# Mutating a nanobody against a CsbD family protein from Paracoccus

The target is a CsbD family protein from Paracoccus: MEWDRVAKNWLKLREDIQDKWSELSDEEIDIVAGNRERLAGKLQEKYGWTREHAEGEVDRFLRMGGTHGPGGGPDD

The starting nanobody, numbered sequentially rather than by an antibody scheme: QVQLVESGGGLVQAGGSLRLSCAASGRTFNIKSTAWFRQAPGKEREFVAAVNRRGSTEYADSVKGRFTISRDNAKNTVFLQMNSLKPEDTAVYYCAANPFLGASDDDDFYDYWGQGTQVTVSS

All structures and effects on binding described here are computational predictions, not measurements.

1. The first candidate puts serine in place of the nanobody's Arg54, in CDR2, and valine in place of Tyr110, in CDR3. The starting design has no reliable placement on the target, so neither old residue has known contacts. The candidate ranks lower, and the starting design remains the incumbent. The mutant's position is just as uncertain, leaving no contacts to explain the drop.

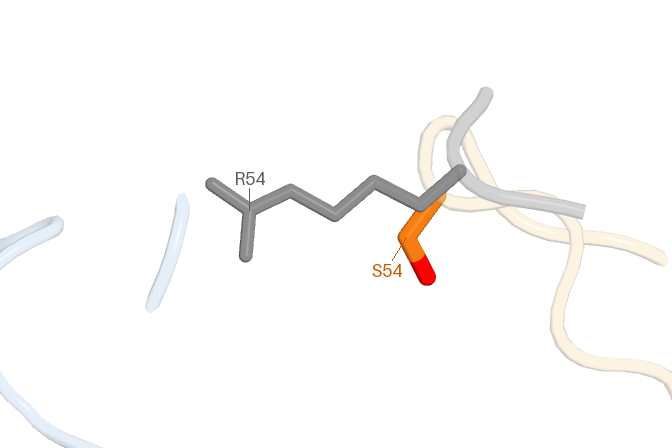
Serine in place of Arg54, with no target residue near enough to draw; close-ups show old side chains in gray, new ones in orange and target residues in blue. The close-ups each come from a single predicted structure, whose polar contacts are dashed; only those that persist from model to model count as bonds in the text.

2. Next comes leucine in place of Ala103 in CDR3, again with no dependable contacts for the old residue. The modelled interaction gets stronger, and this candidate becomes the incumbent. The nanobody now has a credible placement, although Leu103 only grazes the target's Lys12. So faint a contact explains little; the larger side chain may instead favor a loop shape that fits the target.

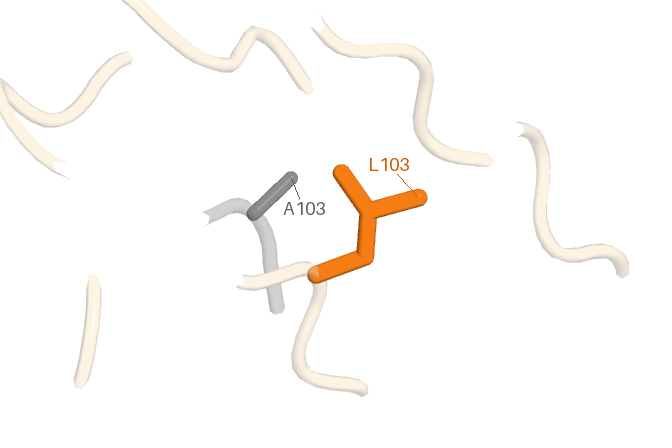
Leucine in place of Ala103, with no target residue close enough to show.

3. Two CDR3 neighbors change together: aspartate in place of Ser104, which hydrogen-bonds to the target's Asn9, and valine in place of Asp105, which forms a salt bridge with the target's Lys12. The candidate is a much poorer predicted binder, and it no longer settles on the target. Valine cannot pair with a lysine's charge, and aspartate cannot donate a hydrogen bond as serine does. Either loss could be responsible.

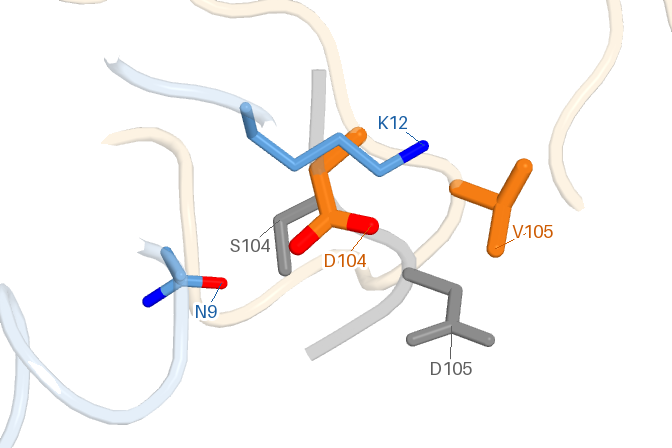
Aspartate in place of Ser104 and valine in place of Asp105, beside the target's Asn9 and Lys12.

4. This candidate has asparagine in place of Phe100 and glutamate in place of Leu103. The Phe100 ring lies against the target's Met1, Leu13, Asp16 and Phe61, while Leu103 merely brushes Lys12. The pair underperforms badly in silico, and no trustworthy placement remains. Taking a large ring off a mostly hydrophobic patch is a plausible cause, but the candidate also removes the leucine that helped earlier, so the two effects cannot be separated.

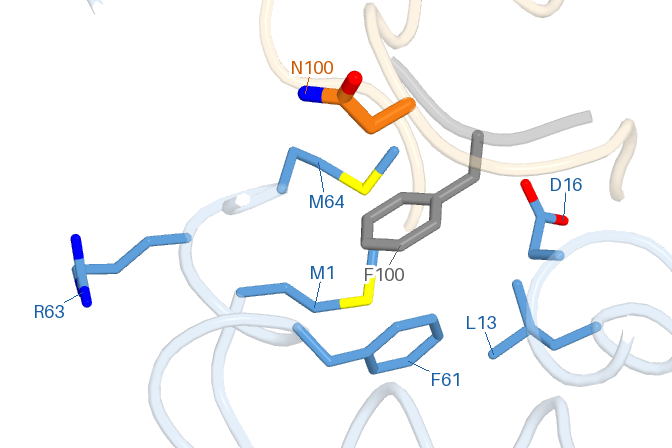
Asparagine in place of Phe100, overlaid on the earlier pose with the target's Met1, Leu13, Asp16, Phe61, Arg63 and Met64.

5. Proline goes in place of Arg54, and asparagine in place of Leu101 in CDR3. In the incumbent, Arg54 forms salt bridges with the target's Glu15 and Asp19, and Leu101 rests against Asp16 while hydrogen-bonding to it through the backbone. Together the mutations are predicted to be harmful. The binding geometry becomes uncertain, perhaps because proline offers the acidic patch no positive charge, or because asparagine packs less well than leucine.

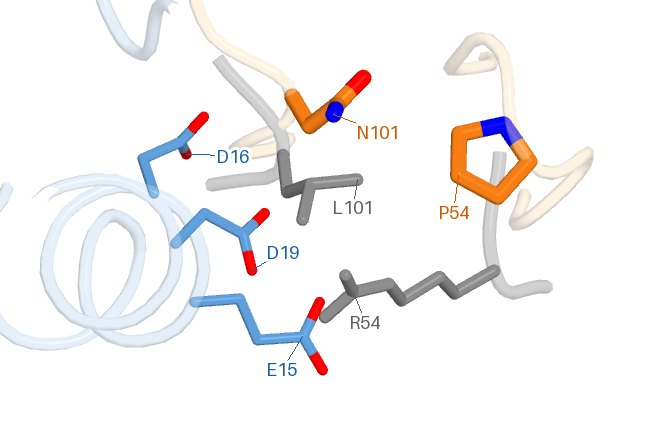
Asparagine in place of Leu101 and proline in place of Arg54, with the target's Glu15, Asp16 and Asp19.

6. A single mutation places histidine in place of Asp106, a CDR3 residue salt-bridged to the target's Lys8. The modelled interaction gets weaker. His106 makes only a glancing contact with the target's Asn9, and the bridge is gone. Since histidine is usually neutral and a poor charge partner for lysine, this position probably benefits from an acid.

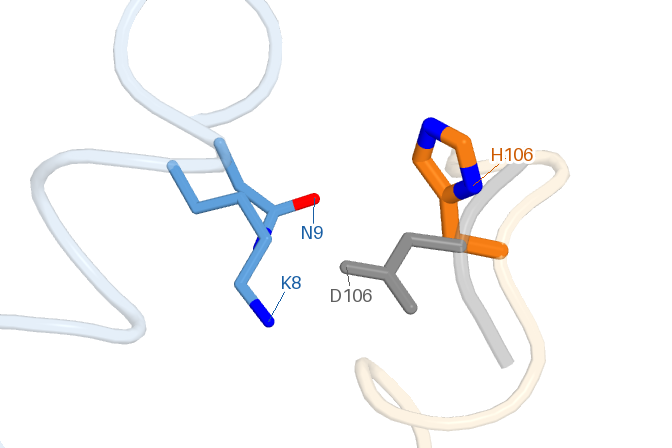
Histidine in place of Asp106, near the target's Lys8 and Asn9.

7. Here the mutations are phenylalanine in place of Lys32 in CDR1 and tyrosine in place of Arg54. Lys32 just reaches the target's Asp16, and Arg54 pairs with Glu15 and Asp19. The candidate ranks lower and cannot be placed with confidence. Both mutations remove positive charge facing an acidic stretch of helix, which likely costs attraction. Every candidate lacking Arg54 has fared worse, though each carries a second mutation.

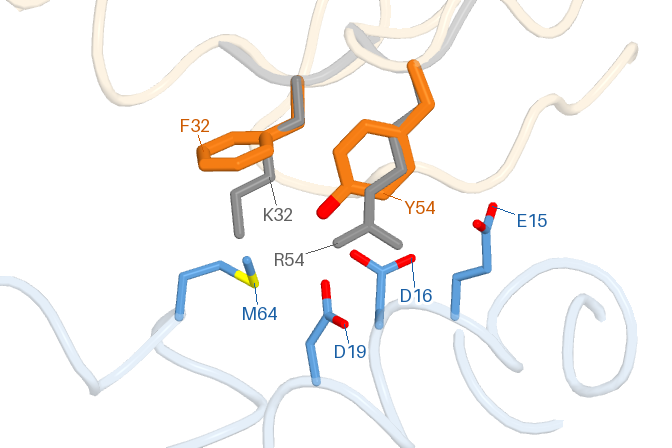
Tyrosine in place of Arg54 and phenylalanine in place of Lys32, overlaid on the earlier pose with the target's Glu15, Asp16, Asp19 and Met64.

8. Within CDR3, glycine goes in place of Pro99, which lightly touches the target's Met64, and tyrosine in place of Asp108, whose hydrogen bond to the target's Arg5 involves the backbone. This candidate outperforms the incumbent in silico and replaces it. The nanobody shifts: Gly99 makes a backbone-to-backbone hydrogen bond with the target's Gly65, and Tyr108 lies against Arg5. The nanobody's Asp111 also gains contact with Gly66, while Phe100 leaves Met1. Glycine has the flexibility and backbone NH that proline lacks, and aromatic rings sit well against arginine, so either mutation could supply the gain.

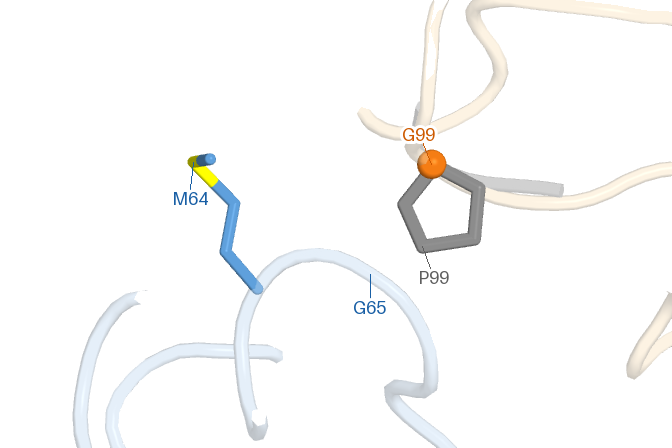
Glycine in place of Pro99, with the old binder overlaid on the new pose beside the target's Met64 and Gly65.

9. Tyrosine is tried in place of Asn98, a CDR3 residue in marginal contact with the target's Gly65. The result is a poorer predicted binder. The nanobody moves so that Tyr98 and Phe100 both meet the target's Met1, but Ser104 loses its hydrogen bond to Asn9, Asp106 its bridge to Lys8, and Phe109 its packing against Leu13. The bulky ring seems to win a local contact by pulling the rest of the loop off the helix.

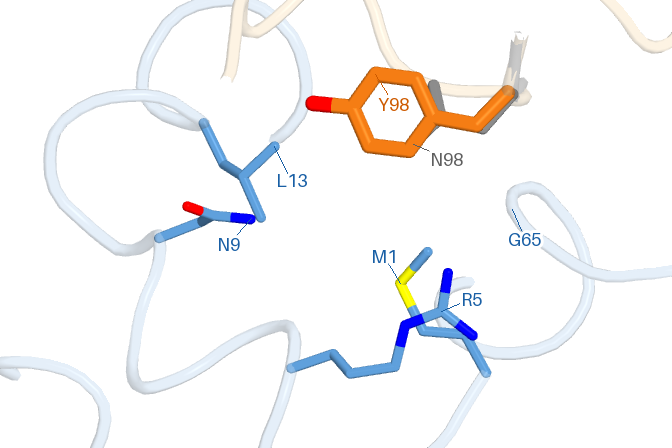
Tyrosine in place of Asn98, among the target's Met1, Arg5, Asn9, Leu13 and Gly65.

10. The next mutation is glutamine in place of Asp111 in CDR3. The aspartate forms a salt bridge with the target's Arg5 and sits against Gly66, hydrogen-bonding to its backbone. The modelled interaction gets much stronger, making this the new incumbent. In a shifted pose, Gln111 packs against Met1 and Gly66, and the nanobody's Phe100 and Phe109 also reach Met1. Phe109 gives up a backbone hydrogen bond to Arg5, which now pairs with the nanobody's Asp106. A neutral residue at 111 may free Arg5 for that partner and let the loop close around Met1. A salt bridge can be worth surrendering when the whole interface fits better without it.

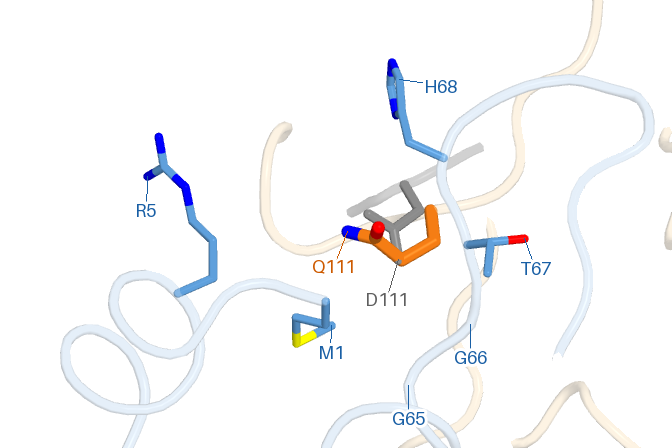
Glutamine in place of Asp111, with the target's Met1, Arg5, Gly65, Gly66, Thr67 and His68.

11. This candidate combines threonine in place of Ser104, the partner of the target's Asn9, with glutamate in place of Asp107, a CDR3 residue with no lasting target contact. It ranks about level, so the incumbent stays. Thr104 keeps the hydrogen bond and adds packing against Asn9 and Lys12, Glu107 remains uninvolved, and the nanobody's Leu101 slips off Glu15. Both mutations preserve the original chemistry, which probably explains the small effect.

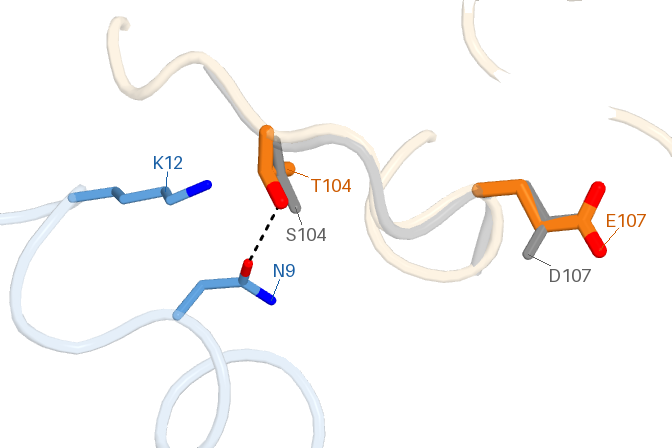
Threonine in place of Ser104 and glutamate in place of Asp107, with the target's Asn9 and Lys12.

12. Threonine now appears both in place of Ser104, bonded to the target's Asn9, and in place of Asp105, which by now only skims Lys12. The candidate ranks far lower. Thr104 touches Asn9 without a hydrogen bond, Thr105 grazes Asn9 and Lys12, and the nanobody shifts. Its Asp107 and Phe109 engage Arg5 and its Tyr108 reaches Glu2, but Arg54 loses Asp19 and Phe100 loses Met1 and Met64. Because Thr104 was tolerated in the previous candidate, suspicion falls on position 105. The aspartate may shape the loop or attract the nearby lysine despite its slight contact.

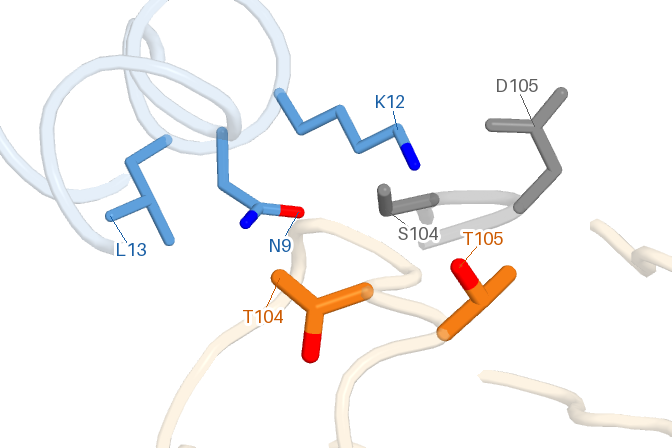
Threonine in place of both Ser104 and Asp105, beside the target's Asn9, Lys12 and Leu13.

13. Glutamate in place of Asp107, which has no steady partner, is paired with tyrosine in place of Phe109, a CDR3 ring lying against the target's Met1, Asn9 and Leu13. The candidate is a better predicted binder, and both mutations pass into the incumbent. Tyr109 keeps the same neighbors, Glu107 still engages nothing, and the nanobody's Gln111 gains a hydrogen bond to the target's His68. Tyrosine may suit this partly polar site by keeping the ring and adding a hydroxyl, but neither mutation is tested alone.

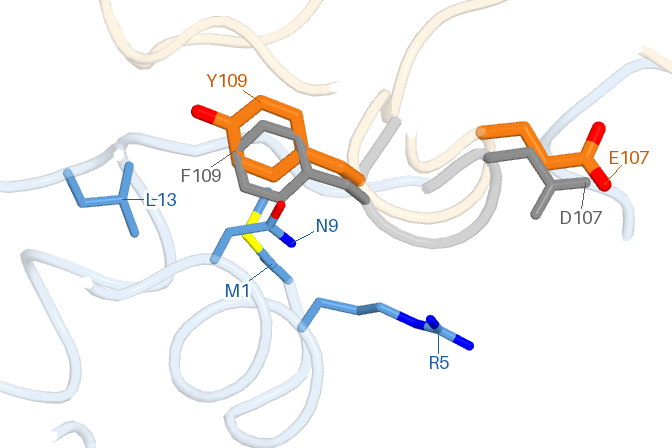
Tyrosine in place of Phe109 and glutamate in place of Asp107, with the target's Met1, Arg5, Asn9 and Leu13.

14. Valine in place of Phe29 in CDR1 accompanies threonine in place of Ser104. Phe29 has no persistent target contact, whereas Ser104 bonds to the target's Asn9 and now also leans on Lys12. The pair is predicted to be harmless but no help, and is not kept. Val29 stays out of the interface, and Thr104 keeps its hydrogen bond while packing against Asn9 instead of Lys12. The Gln111 bond to His68 disappears, which suggests that it contributes little.

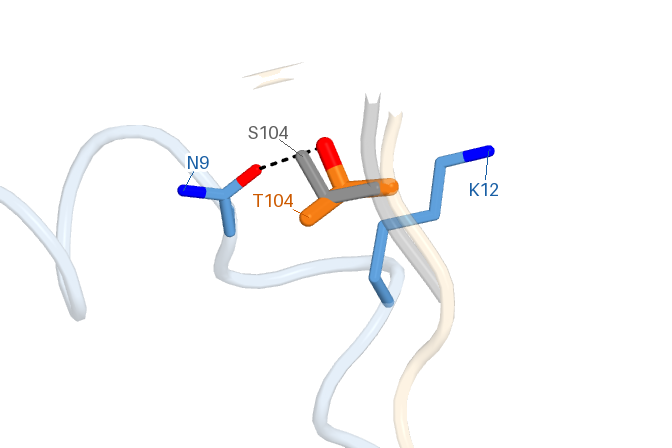
Threonine in place of Ser104, next to the target's Asn9 and Lys12.

15. This candidate has serine in place of Asn98, which brushes the target's Met1 and Gly65, plus threonine in place of Ser104, which contacts Asn9 and Lys12. The modelled interaction is essentially unchanged, and the incumbent holds. Ser98 keeps the same light contacts, Thr104 bonds to and packs against Asn9, and Gln111 again loses its bond to His68. Compared with the earlier tyrosine, serine suggests that position 98 does best with a small side chain.

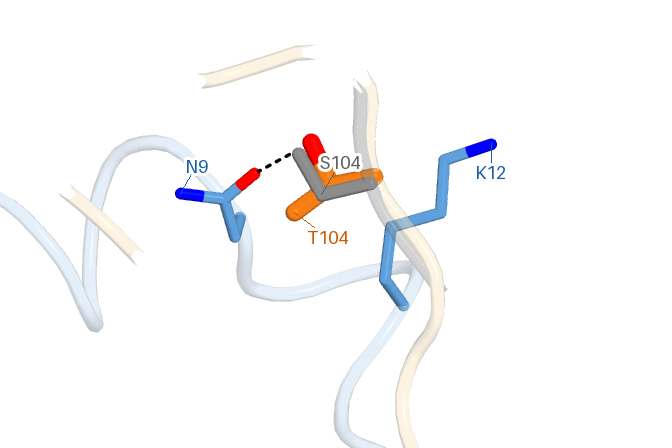
The target's Asn9 and Lys12 alongside threonine in place of Ser104.

16. Two CDR3 rings are exchanged, with leucine in place of Tyr109 and glutamine in place of Tyr112. Tyr109 covers the target's Met1, Asn9 and Leu13, and Tyr112 rests on Gly66. The candidate underperforms in silico. Leu109 contacts Met1, Arg5 and Asn9 but misses Leu13, while Gln112 only skims Thr67. The nanobody's Phe100 gains Val6, but Ser104 loses Lys12 and Gln111 its bond to His68. Broad, flat rings probably cover these surfaces better, although the cost cannot be assigned to either one.

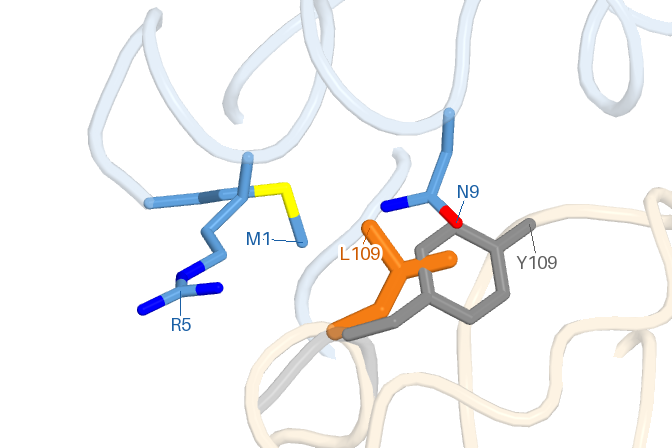
Leucine in place of Tyr109, with the old binder overlaid on the new pose near the target's Met1, Arg5 and Asn9.

17. Threonine in place of Ser104, which bonds to the target's Asn9 and touches Lys12, is now tested alone. The ranking scarcely moves, and serine stays. Thr104 retains the hydrogen bond and packs against Asn9, while the Lys12 contact and the bond from Gln111 to His68 lapse. Either small hydroxyl residue appears to serve, which strengthens the case that losing Asp105 drove the drop in candidate 12.

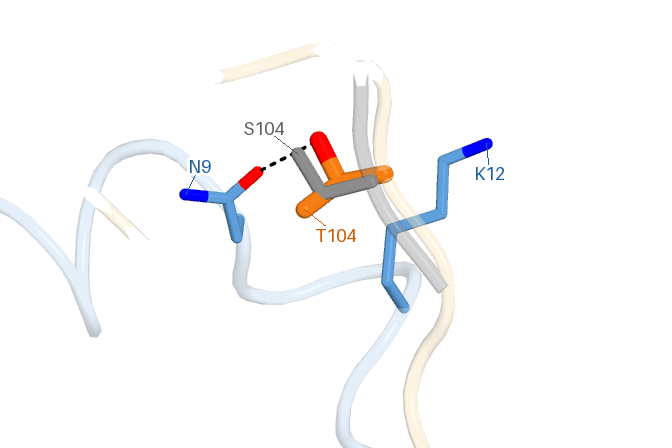
Threonine in place of Ser104, shown with the target's Asn9 and Lys12.

18. Valine in place of Phe29, a residue with no stable target contact, is also tried alone. It is predicted to be neutral and is not carried forward. Val29 likewise makes no steady contact, so this position seems to matter little to the interface.

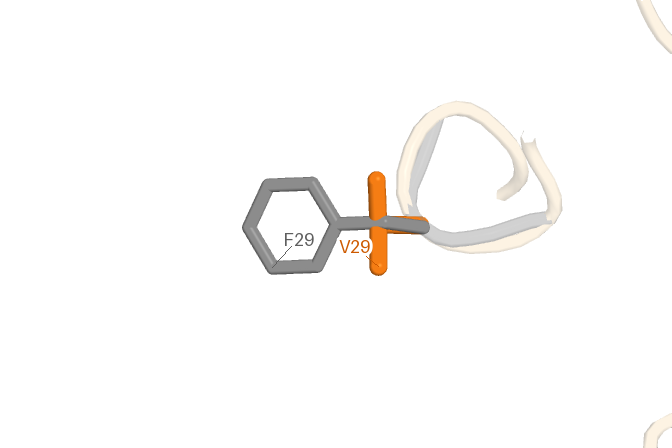
Valine in place of Phe29, with no target residue within drawing distance.

19. Leucine goes in place of Asp106, which now forms salt bridges with the target's Arg5 and Lys8, packs against Lys8 and hydrogen-bonds to Asn9. The modelled interaction gets far weaker. Leu106 only grazes Asn9, and the nanobody's Tyr109 and Gln111 both lose Met1. New hydrogen bonds to Arg5, from Gln111 and through the backbone at Tyr108, do not compensate. As with histidine, the likely problem is the loss of a negative charge facing basic side chains.

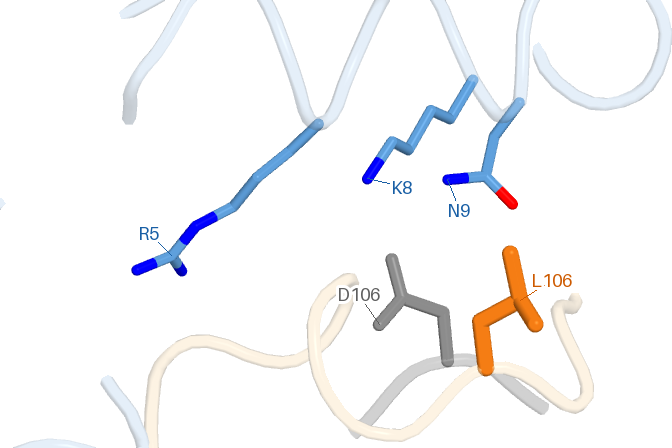
Leucine in place of Asp106, facing the target's Arg5, Lys8 and Asn9.

The best design is candidate 13, which carries Gly99, Leu103, Glu107, Tyr108, Tyr109 and Gln111. It ranks far higher than the starting nanobody, and its interface is predicted with confidence.

Its sequence: QVQLVESGGGLVQAGGSLRLSCAASGRTFNIKSTAWFRQAPGKEREFVAAVNRRGSTEYADSVKGRFTISRDNAKNTVFLQMNSLKPEDTAVYYCAANGFLGLSDDEYYYQYWGQGTQVTVSS

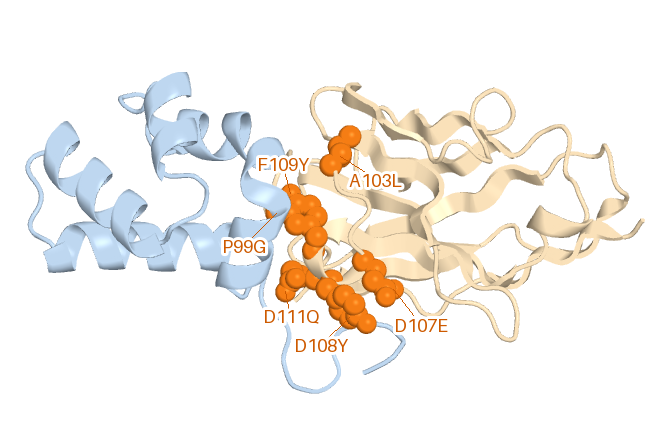
The whole final complex, with the target in pale blue, the nanobody in pale orange and side chains that differ from the start as orange spheres.

The predictions favor a binder that covers this target's hydrophobic patch with CDR3 rings and matches the charges on either side. The nanobody's Phe100 lies against the target's Met1, Leu13, Asp16, Phe61, Met64 and Gly65, with Tyr109 on Met1, Asn9 and Leu13, Tyr108 on Arg5, and Tyr112 on Gly66. An acid at binder position 106 meets the target's Arg5 and Lys8, while Arg54 meets Glu15 and Asp19. Serine or threonine at 104 supplies a hydrogen bond to Asn9, and neutral glutamine at 111 fits against Met1, Gly66 and His68.

Backbone hydrogen bonds tie the nanobody's Gly99 to the target's Gly65, and its Leu101 and Gly102 to Asp16. Leucine is preferred to alanine at 103, for reasons the contacts leave unclear. In the framework, Arg45 pairs with the target's Asp75 and joins Trp113 against Pro74, though neither was mutated.

The predictions argue against a bulky ring at binder position 98, a return to aspartate at 111, and removing the acid at 106. Less certainly, because the evidence comes from paired mutations, they discourage replacing Arg54, Leu101 or Asp105, or giving up the rings at 100, 109 and 112.